# Fitting a minibinder to a Toxocara canis globin

A binding site that mixes hydrophobic side chains with charged and polar ones poses a chemical problem: the binder must cover the oily surface without stranding polar groups away from water or a partner. Here the site lies on a globin family profile domain-containing protein from Toxocara canis, and the binder is a helical minibinder of 94 residues.

Target sequence, possibly one domain of the protein: MGCEMSIPEPRHLNRNTVSPMKPSTITVKNISEGVKDVENKLFLNDHQKELIEKHWKQTLMLQKPDIFYRALFDTIASSSKAKEVLGVENFNNEQLAQWPKLKQISGGHCRFFEEIILTHHLANDQVFAASEQLGRIHAAFRKYGVKPHFLDIWRQLFQGYIEMLKFENADEARAHAEAWSILQNLVVSHMNVGYADEAQKLRRCQRGNKII

Starting binder: PPSEAEEIRRFNRRFRRFIRILLQLVTNPAQKRQLRFFLDLFGSDDLAEILREDFGLDPRDAFDRDFDFAEFARRLFGFDFDDEIVDALFREVD

Predicted starting complex, target first:
């Protein structure tokens, strides 16, 4: 009866079947190589950018035009704390599906990605600046945006829908999904910068007012 | 016992050292810019409160032996480190 361990390996430990070296021999040089390997996976290369742009209209918007709505719905529906932050803690799933702000917020998400992909062609400077500004907006208008904690949940749910897209070539499907995972990582990490910056400024302003 | 302000200050020092180590190791200019931005932001009690309240990352857990620096780095910077590399970096921070 079932001999394999039922404990799943974490995704960030998605090991190849080969691990030639044990942690007990980690040195400063090995740390540098490990950081470099991670750094190389933090940015889109030109092929990955072309793949995302090529497939935006012909694959993503054709097969899953409501992907941003679905990902946001799933994020909120799965978290009572997300519902509380957005002021919908008493909504059931039917009420949430009919909530006008769900369409407004997810529509804003869709327009954000459409602009950086189709207008700016995922140019790094544009992606970073737009994502930082989106993070500042979320901090300034918390009732219109999702907190950073929920962005991580949202990103994982969104990636699940990306992985469901149907391609004729399985290698291209995998490369496209990897490119989206990197893009979402860039966007969320730079939103975190903008969010933290704006939230810090707002708290300092509030503390200054209390002193006076 | 140490005050919350002392705990936050200790966390900020550990985290700033962590960022400085990463700055010595990363080579991409855009990544360096992001790390320098966070380095400049750390050093205030407000940021630790923001991390706890809005990011779900409690800085006081950094004094716990079980603190997940890999998850912290992944959630904040998008770095998806191998656990072995995180352990080595954590020893450099201490």
């Amino acid at each position: 009866m079932g001999c394999e361990m039922s404990i799943p390996e974490p995704r960030h430990l998605n090991r190849n079947t080969v691990s030639p070296m044990k942690p007990s021999t980690i040195t400063v040089k090995n740390i540098s190589e490990g950081v470099k390997d991670v750094e190389n996976k933090l940015f889109l290369n030109d092929h990955q950018k072309e793949l995302i742009e090529k497939h935006w209209k012909q694959t993503l918007m054709l097969q899953k035009p409501d992907i941003f709505y679905r990902a946001l719905f799933d994020t909120i529906a799965s978290s009572s704390k997300a519902k509380e932050v957005l002021g919908v803690e008493n909504f059931n799933n039917e009420q949430l599906a009919q909530w006008p702000k769900l369409k407004q917020i997810s529509g804003g998400h869709c327009r954000f990605f459409e602009e950086i992909i189709l207008t700016h062609h995922l140019a790094n400077d544009q992606v970073f600046a737009a994502s930082e500004q989106l993070g500042r907006i979320h901090a300034a208008f918390r009732k219109y945006g999702v907190k950073p904690h929920f962005l991580d949940i949202w990103r994982q749910l969104f990636q699940g829908y990306i992985e469901m897209l149907k391609f004729e070539n399985a290698d291209e499907a995998r490369a496209h999904a990897e490119a989206w995972s990197i893009l979402q990582n860039l966007v969320v990490s730079h939103m975190n910068v903008g969010y933290a910056d704006e939230a810090q400024k707002l708290r300092r302003c509030q503390r200054g007012n209390k002193i006076i | 016992p140490p005050s919350e302000a002392e705990e936050i200050r200790r966390f900020n020092r550990r985290f700033r050292r962590f960022i400085r180590i990463l700055l010595q190791l990363v080579t991409n200019p855009a990544q360096k810019r992001q790390l320098r931005f966070f380095l400049d932001l750390f050093g205030s009690d407000d940021l630790a409160e923001i991390l706890r309240e809005d990011f779900g990352l409690d800085p006081r857990d950094a004094f716990d032996r079980d603190f997940d620096f890999a998850e912290f780095a992944r959630r904040l910077f998008g770095f998806d480190f191998d656990d072995e590399i995180v352990d080595a970096l954590f020893r450099e921070v201490d």

Nothing here is measured; every structure and outcome is a prediction. Each design adds mutations to the incumbent, the best design so far, which is initially the starting binder. All mutations are in the binder.

## L25V and F77S

True or false: would L25V with F77S boost predicted affinity? False; it drops sharply.

Binder L25, in helix 1, rests against target S32 and V35, while F77, in helix 4, only grazes target S189. The mutant has no reliable pose, so its contacts are unknown. Both side chains shrink, which may cost hydrophobic packing, but neither can be blamed alone. The incumbent stays.

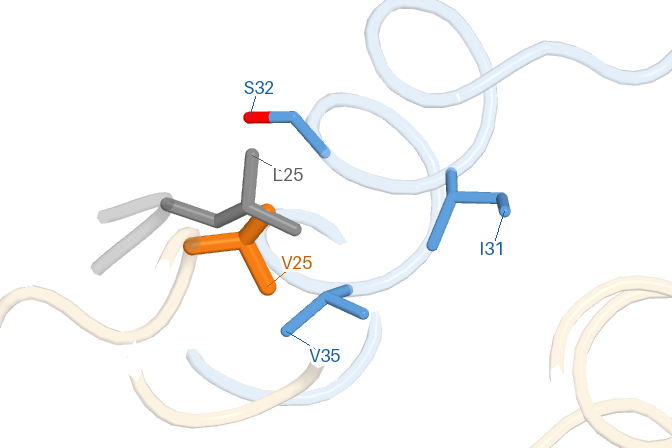
L25V near target I31, S32 and V35, with the old side chain gray, the new one orange and target residues blue. Here and below, any dashes link polar atoms that lie close in one sampled model; some don't hold up in repeat predictions, and the text doesn't count them.

## L76T and E84Y

In deciding what to keep, should we expect the L76T, E84Y design to bind worse than the incumbent? Yes, it is predicted to bind worse.

Binder L76, in helix 4, makes a backbone hydrogen bond to target N192; E84, in helix 5, has no lasting target contact. The mutant cannot be placed with confidence. Threonine suits helices less well than leucine and might disturb that bond, though the tyrosine could also matter. Neither is kept.

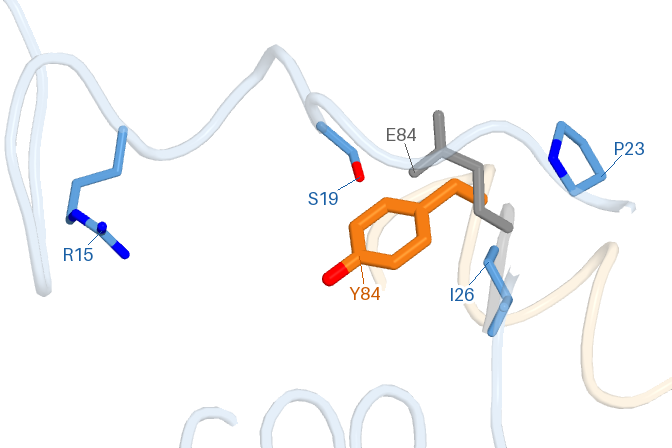
E84Y with target R15, S19, P23 and I26.

## F55G and R75N

Does the F55G, R75N design bind more tightly than the incumbent? No, it is modelled as binding far less tightly.

Binder F55, in helix 3, lies against target P148 and N192. Binder R75, in helix 4, hydrogen-bonds to target H149, leans on D152 and makes a backbone hydrogen bond to N192. No dependable pose emerges for the mutant. Removing the ring and shortening the arginine plausibly strips this patch of support, and the pair is discarded.

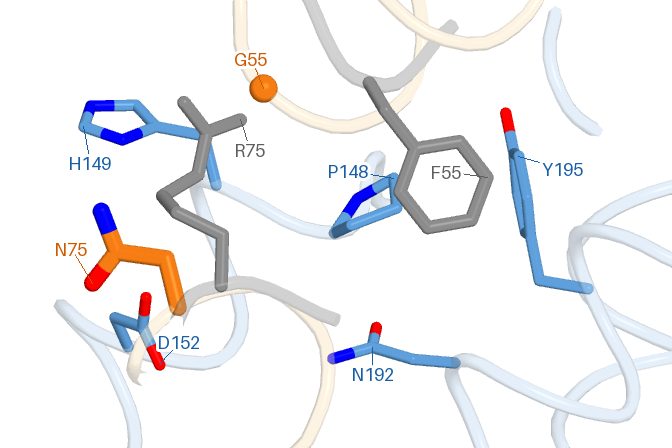
R75N and F55G with target P148, H149, D152, N192 and Y195.

## R33Y and F77G

What do R33Y and F77G do to binding? They greatly impair it in the prediction.

Binder R33, in helix 2, forms a salt bridge with target E132, which neutral tyrosine cannot reproduce. Binder F77 hardly meets the target, but its ring may support the binder's own fold. With the mutant's placement uncertain, both explanations remain inferences. The incumbent stands.

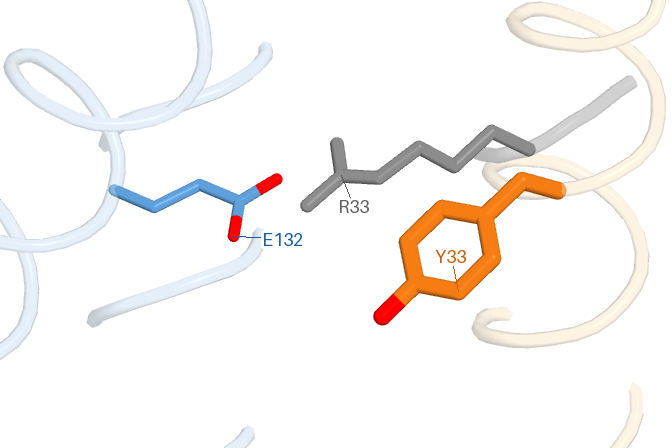
R33Y beside target E132.

## S44D and F77N

If S44D and F77N were the only differences from the incumbent, would binding remain the same? No, it is expected to decrease.

Binder S44, in a loop, just brushes target Q200, as F77 does target S189. These faint contacts do not explain the loss, and the mutant offers no trustworthy pose. Both mutations are dropped.

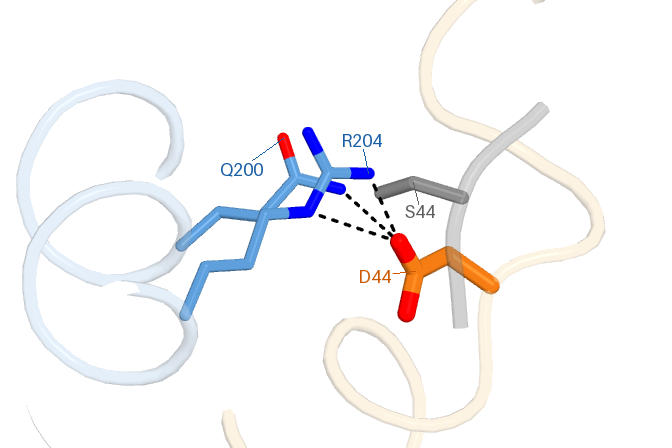
S44D with target Q200 and R204.

## L41F

True or false: would L41F boost predicted affinity? True, it goes up.

Binder L41, in helix 2, scarcely reaches target Q200, whereas F41 settles against target A196. Alanine's small side chain leaves room for a broad ring, which probably fills the space better than leucine. Binder D54 also gains a hydrogen bond to target Y195. This design becomes the incumbent.

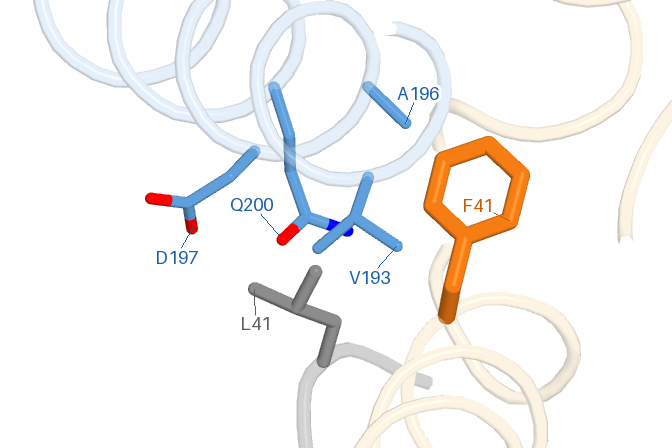
L41F with target V193, A196, D197 and Q200.

## L25V and I50V

Should we expect the L25V, I50V design to bind worse than the incumbent? Yes, its computed binding is weaker.

Binder V25 still meets target S32 and V35. In helix 3, V50 keeps isoleucine's contacts with target A199 and R203 but loses Q200. The binder shifts: its L47 reaches target Q200, while its A30, S44 and G78 lose contacts with target F43, Q200 and N185, respectively. Shorter side chains may seat the binder less well. Neither is retained.

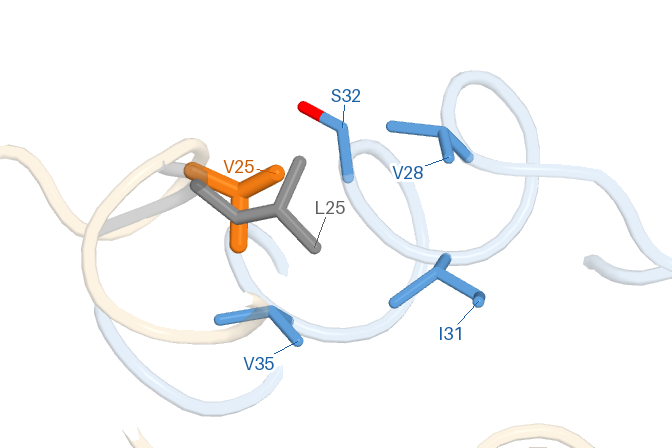
L25V with target V28, I31, S32 and V35.

## F41A and D54G

Does the F41A, D54G design bind more tightly than the incumbent? No, it is predicted to bind much less tightly.

Binder F41 covers target A196. Binder D54, in helix 3, forms salt bridges with target R142 and K147, a backbone-to-backbone hydrogen bond with H149 and a hydrogen bond with Y195. The mutant lacks both the ring and the carboxylate and has no reliable placement. Either loss could be costly, and the incumbent remains.

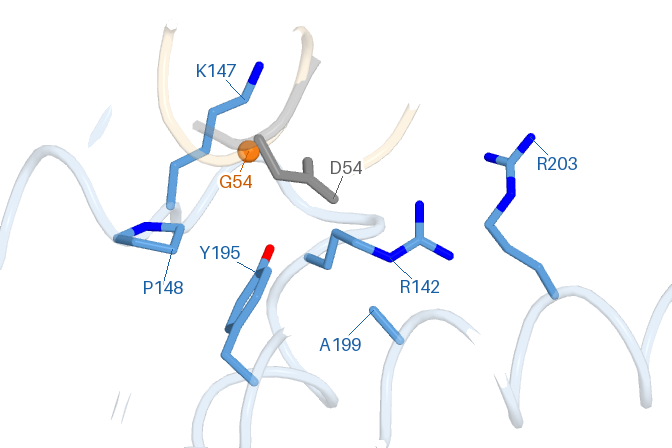
D54G with target R142, K147, P148 and Y195.

## Q31F and F38V

What do Q31F and F38V do to binding? They severely impair modelled binding.

Both lie in helix 2. Binder F31 keeps glutamine's contacts with target L42 and F43 and adds E39. Binder F38 presses on target N192 and V193, but V38 makes no lasting contact. Among other rearrangements, binder R74 loses its salt bridge to target D152. The missing ring at 38 is a plausible cause, although it is not tested alone. The pair is rejected.

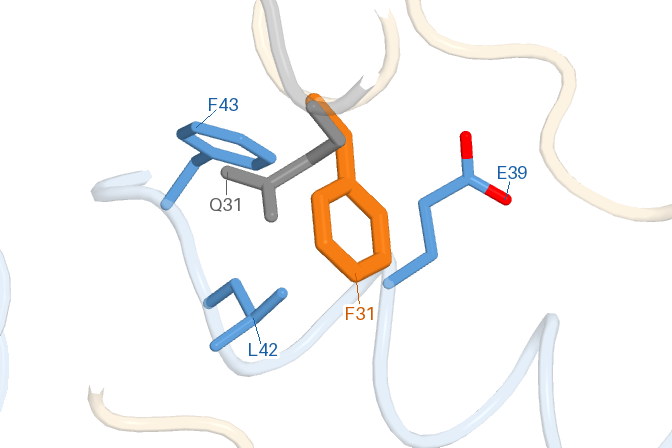
Q31F with target E39, L42 and F43.

## A70D and R74N

If only A70D and R74N distinguished a design from the incumbent, would binding remain the same? No, predicted binding decreases.

In helix 4, binder position 70 has no steady target contact before or after. Binder R74 pairs with target D152, despite the nearby positive charge of target R155; N74 merely skims R155 and N185. The salt bridge may be worth more than relief from repulsion, though D70 could contribute. Neither mutation goes forward.

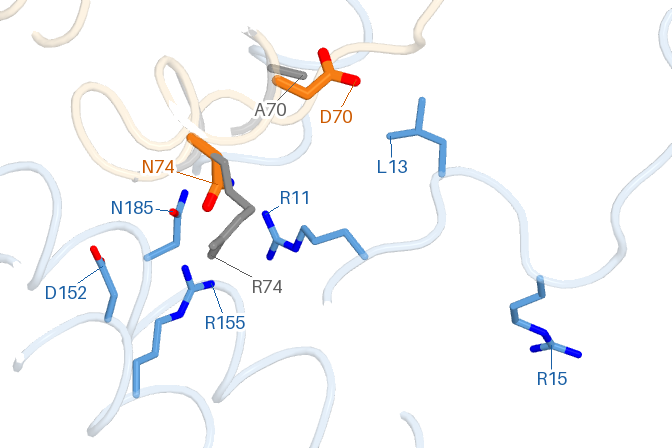
R74N and A70D with target residues including D152, R155 and N185.

## Q31R and F38N

True or false: would Q31R with F38N raise computed affinity? False; it falls steeply.

Binder Q31 lies against target L42 and F43, and binder F38 against target N192 and V193. The mutant has no convincing pose. A charge beside hydrophobic residues and a small amide replacing a ring could both hurt. Both designs lacking F38 fare badly, but both also alter Q31. The incumbent holds.

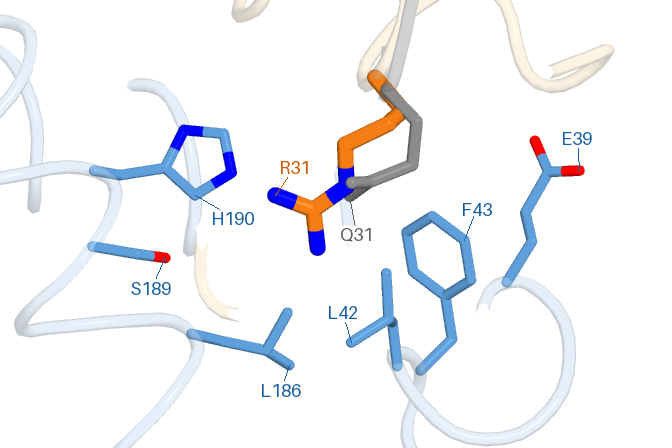
Q31R with target E39, L42, F43, L186, S189 and H190.

## S44D

When choosing what to keep, should we expect S44D alone to bind worse than the incumbent? Yes, far worse, according to the prediction.

In this incumbent, binder S44 hydrogen-bonds to target Q200. Aspartate lacks serine's hydroxyl donor and adds a charge, which might disrupt the loop or its approach to the target. The mutant's pose is too uncertain to confirm this, and serine stays.

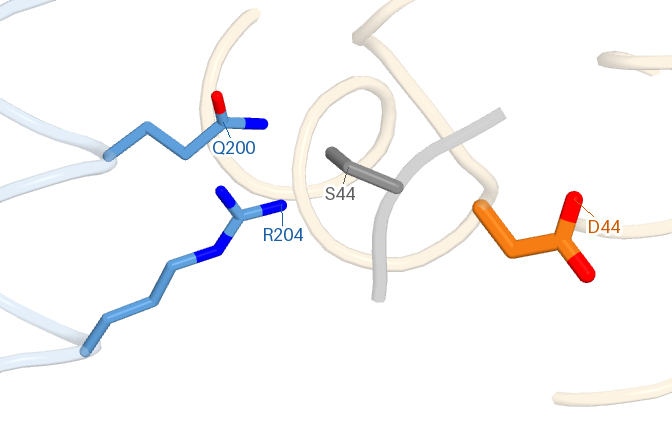
S44D laid onto the earlier design's pose, with target Q200 and R204.

## A30F and Q34K

Does the A30F, Q34K design bind more tightly than the incumbent? Yes, it is predicted to bind more tightly.

In helix 2, binder A30 touches target F43 and F128, whereas F30 spreads across N124, D125 and F128. Binder Q34 hydrogen-bonds to the backbone of target S189 and touches V193; K34 also bonds to S189 and lies along S189, H190 and V193. The wider coverage seems to outweigh the contacts that binder N28 and Q31 lose with target F43. The credit cannot be divided, and both mutations join L41F in the incumbent.

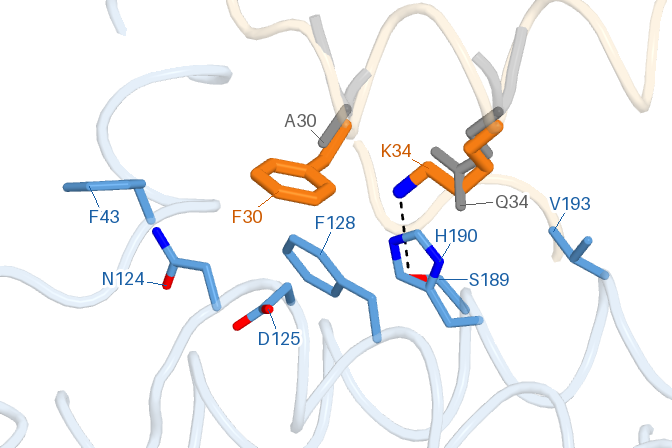
Q34K and A30F with target F43, N124, D125, F128, S189, H190 and V193.

## G78D

What does G78D do to binding? It strongly impairs predicted binding.

Binder G78, in a loop, makes a backbone hydrogen bond to target N185. D78 instead sits against target L42 and N185. Binder K34 loses packing with target S189 and H190, although binder R75 gains a salt bridge to target D152. The loop may need glycine's flexibility, and a carboxylate is a poor neighbour for leucine. Glycine is retained.

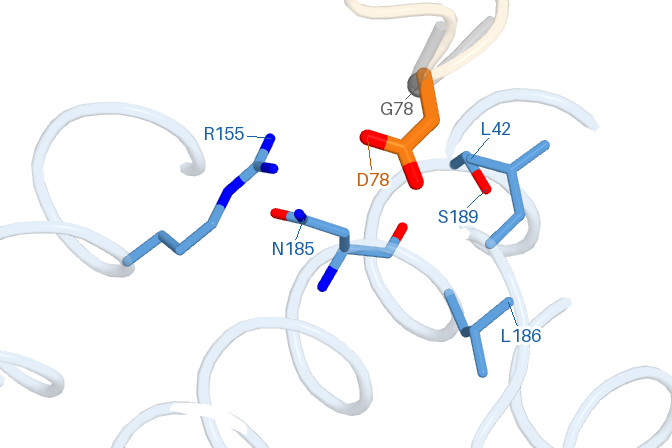
G78D with target L42, R155, N185, L186 and S189.

## E49S and F63R

If E49S and F63R were the only differences from the incumbent, would binding remain the same? No, it is expected to increase greatly.

In helix 3, binder E49 packs against target R203 and forms a salt bridge with it; S49 makes a hydrogen bond instead. Loop position 63 has no steady target contact either way. Binder L47 gains packing with target Q200 as S44 loses its bond there, and binder R75 gains a salt bridge to target D152. These contacts do not readily explain so large a gain or show which mutation supplies it. Both enter the incumbent.

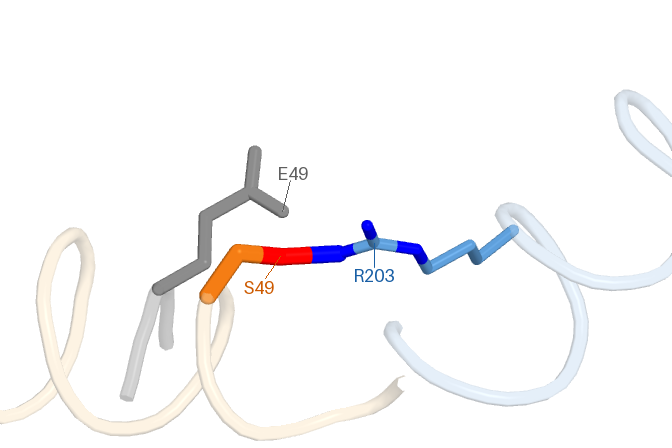
E49S beside target R203.

## D80P and A88G

True or false: would D80P with A88G boost modelled affinity? False; it goes down.

Binder D80, in a loop, grazes target V38, while P80 rests on V38 and L42. In helix 5, binder A88 meets target I26 and I31, but G88 hardly reaches I31. The binder shifts, gaining contacts with target V35 and F43 while its L47 leaves target Q200 and its F79 leaves target V38. A stiffened loop or a loosened helix could be responsible. Neither mutation is kept.

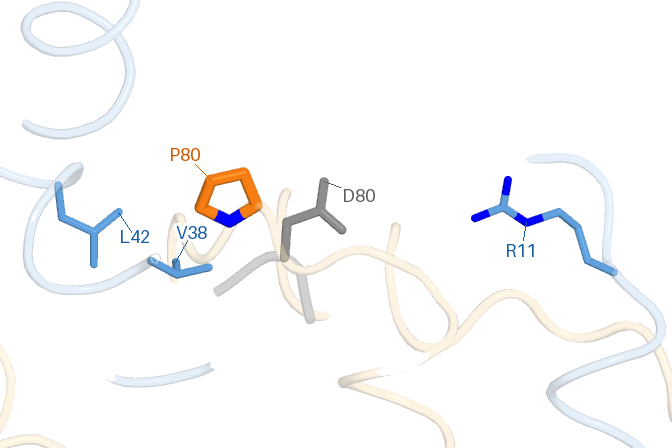
D80P with target R11, V38 and L42.

## What this target wants

The best design overall carries A30F, Q34K, L41F, E49S and F63R. Its interface is confidently modelled, and it is predicted to bind far better than the starting binder.

Final binder: PPSEAEEIRRFNRRFRRFIRILLQLVTNPFQKRKLRFFLDFFGSDDLASILREDFGLDPRDARDRDFDFAEFARRLFGFDFDDEIVDALFREVD

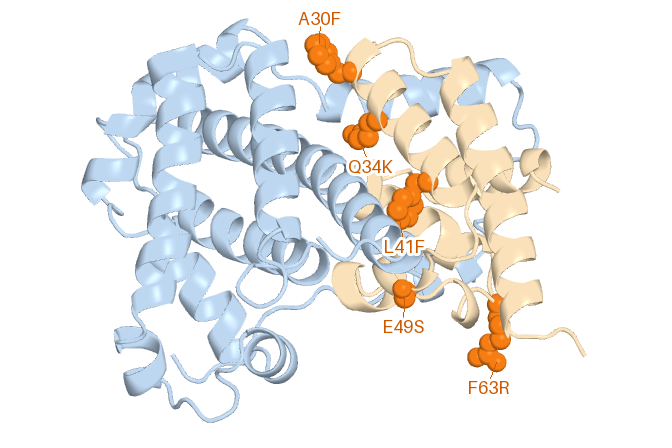
The final complex, with the target pale blue, the binder pale orange and side chains that differ from the start as orange spheres.

The predictions favor aromatic binder side chains along the target helix that carries N192, V193 and A196. F41 has the most direct support, F38 and F55 are implicated by paired mutations, and F37 only by its contacts. Nearby, a ring at binder position 30 and a long hydrogen-bond donor at 34 are favored together.

Around this core, the favored designs match charges: binder D54 with target R142 and K147, binder R33 with target E132, and binder R74 and R75 with target D152. Not every salt bridge is needed, since serine at binder position 49 is favored when accompanied by arginine at 63.

The predictions argue most clearly against aspartate at binder loop positions 44 and 78, where serine and glycine fare much better. On the weaker evidence of paired mutations, they also discourage shrinking binder L25, I50, L76, F77 or A88, even where, as with F77, the side chain hardly meets the target.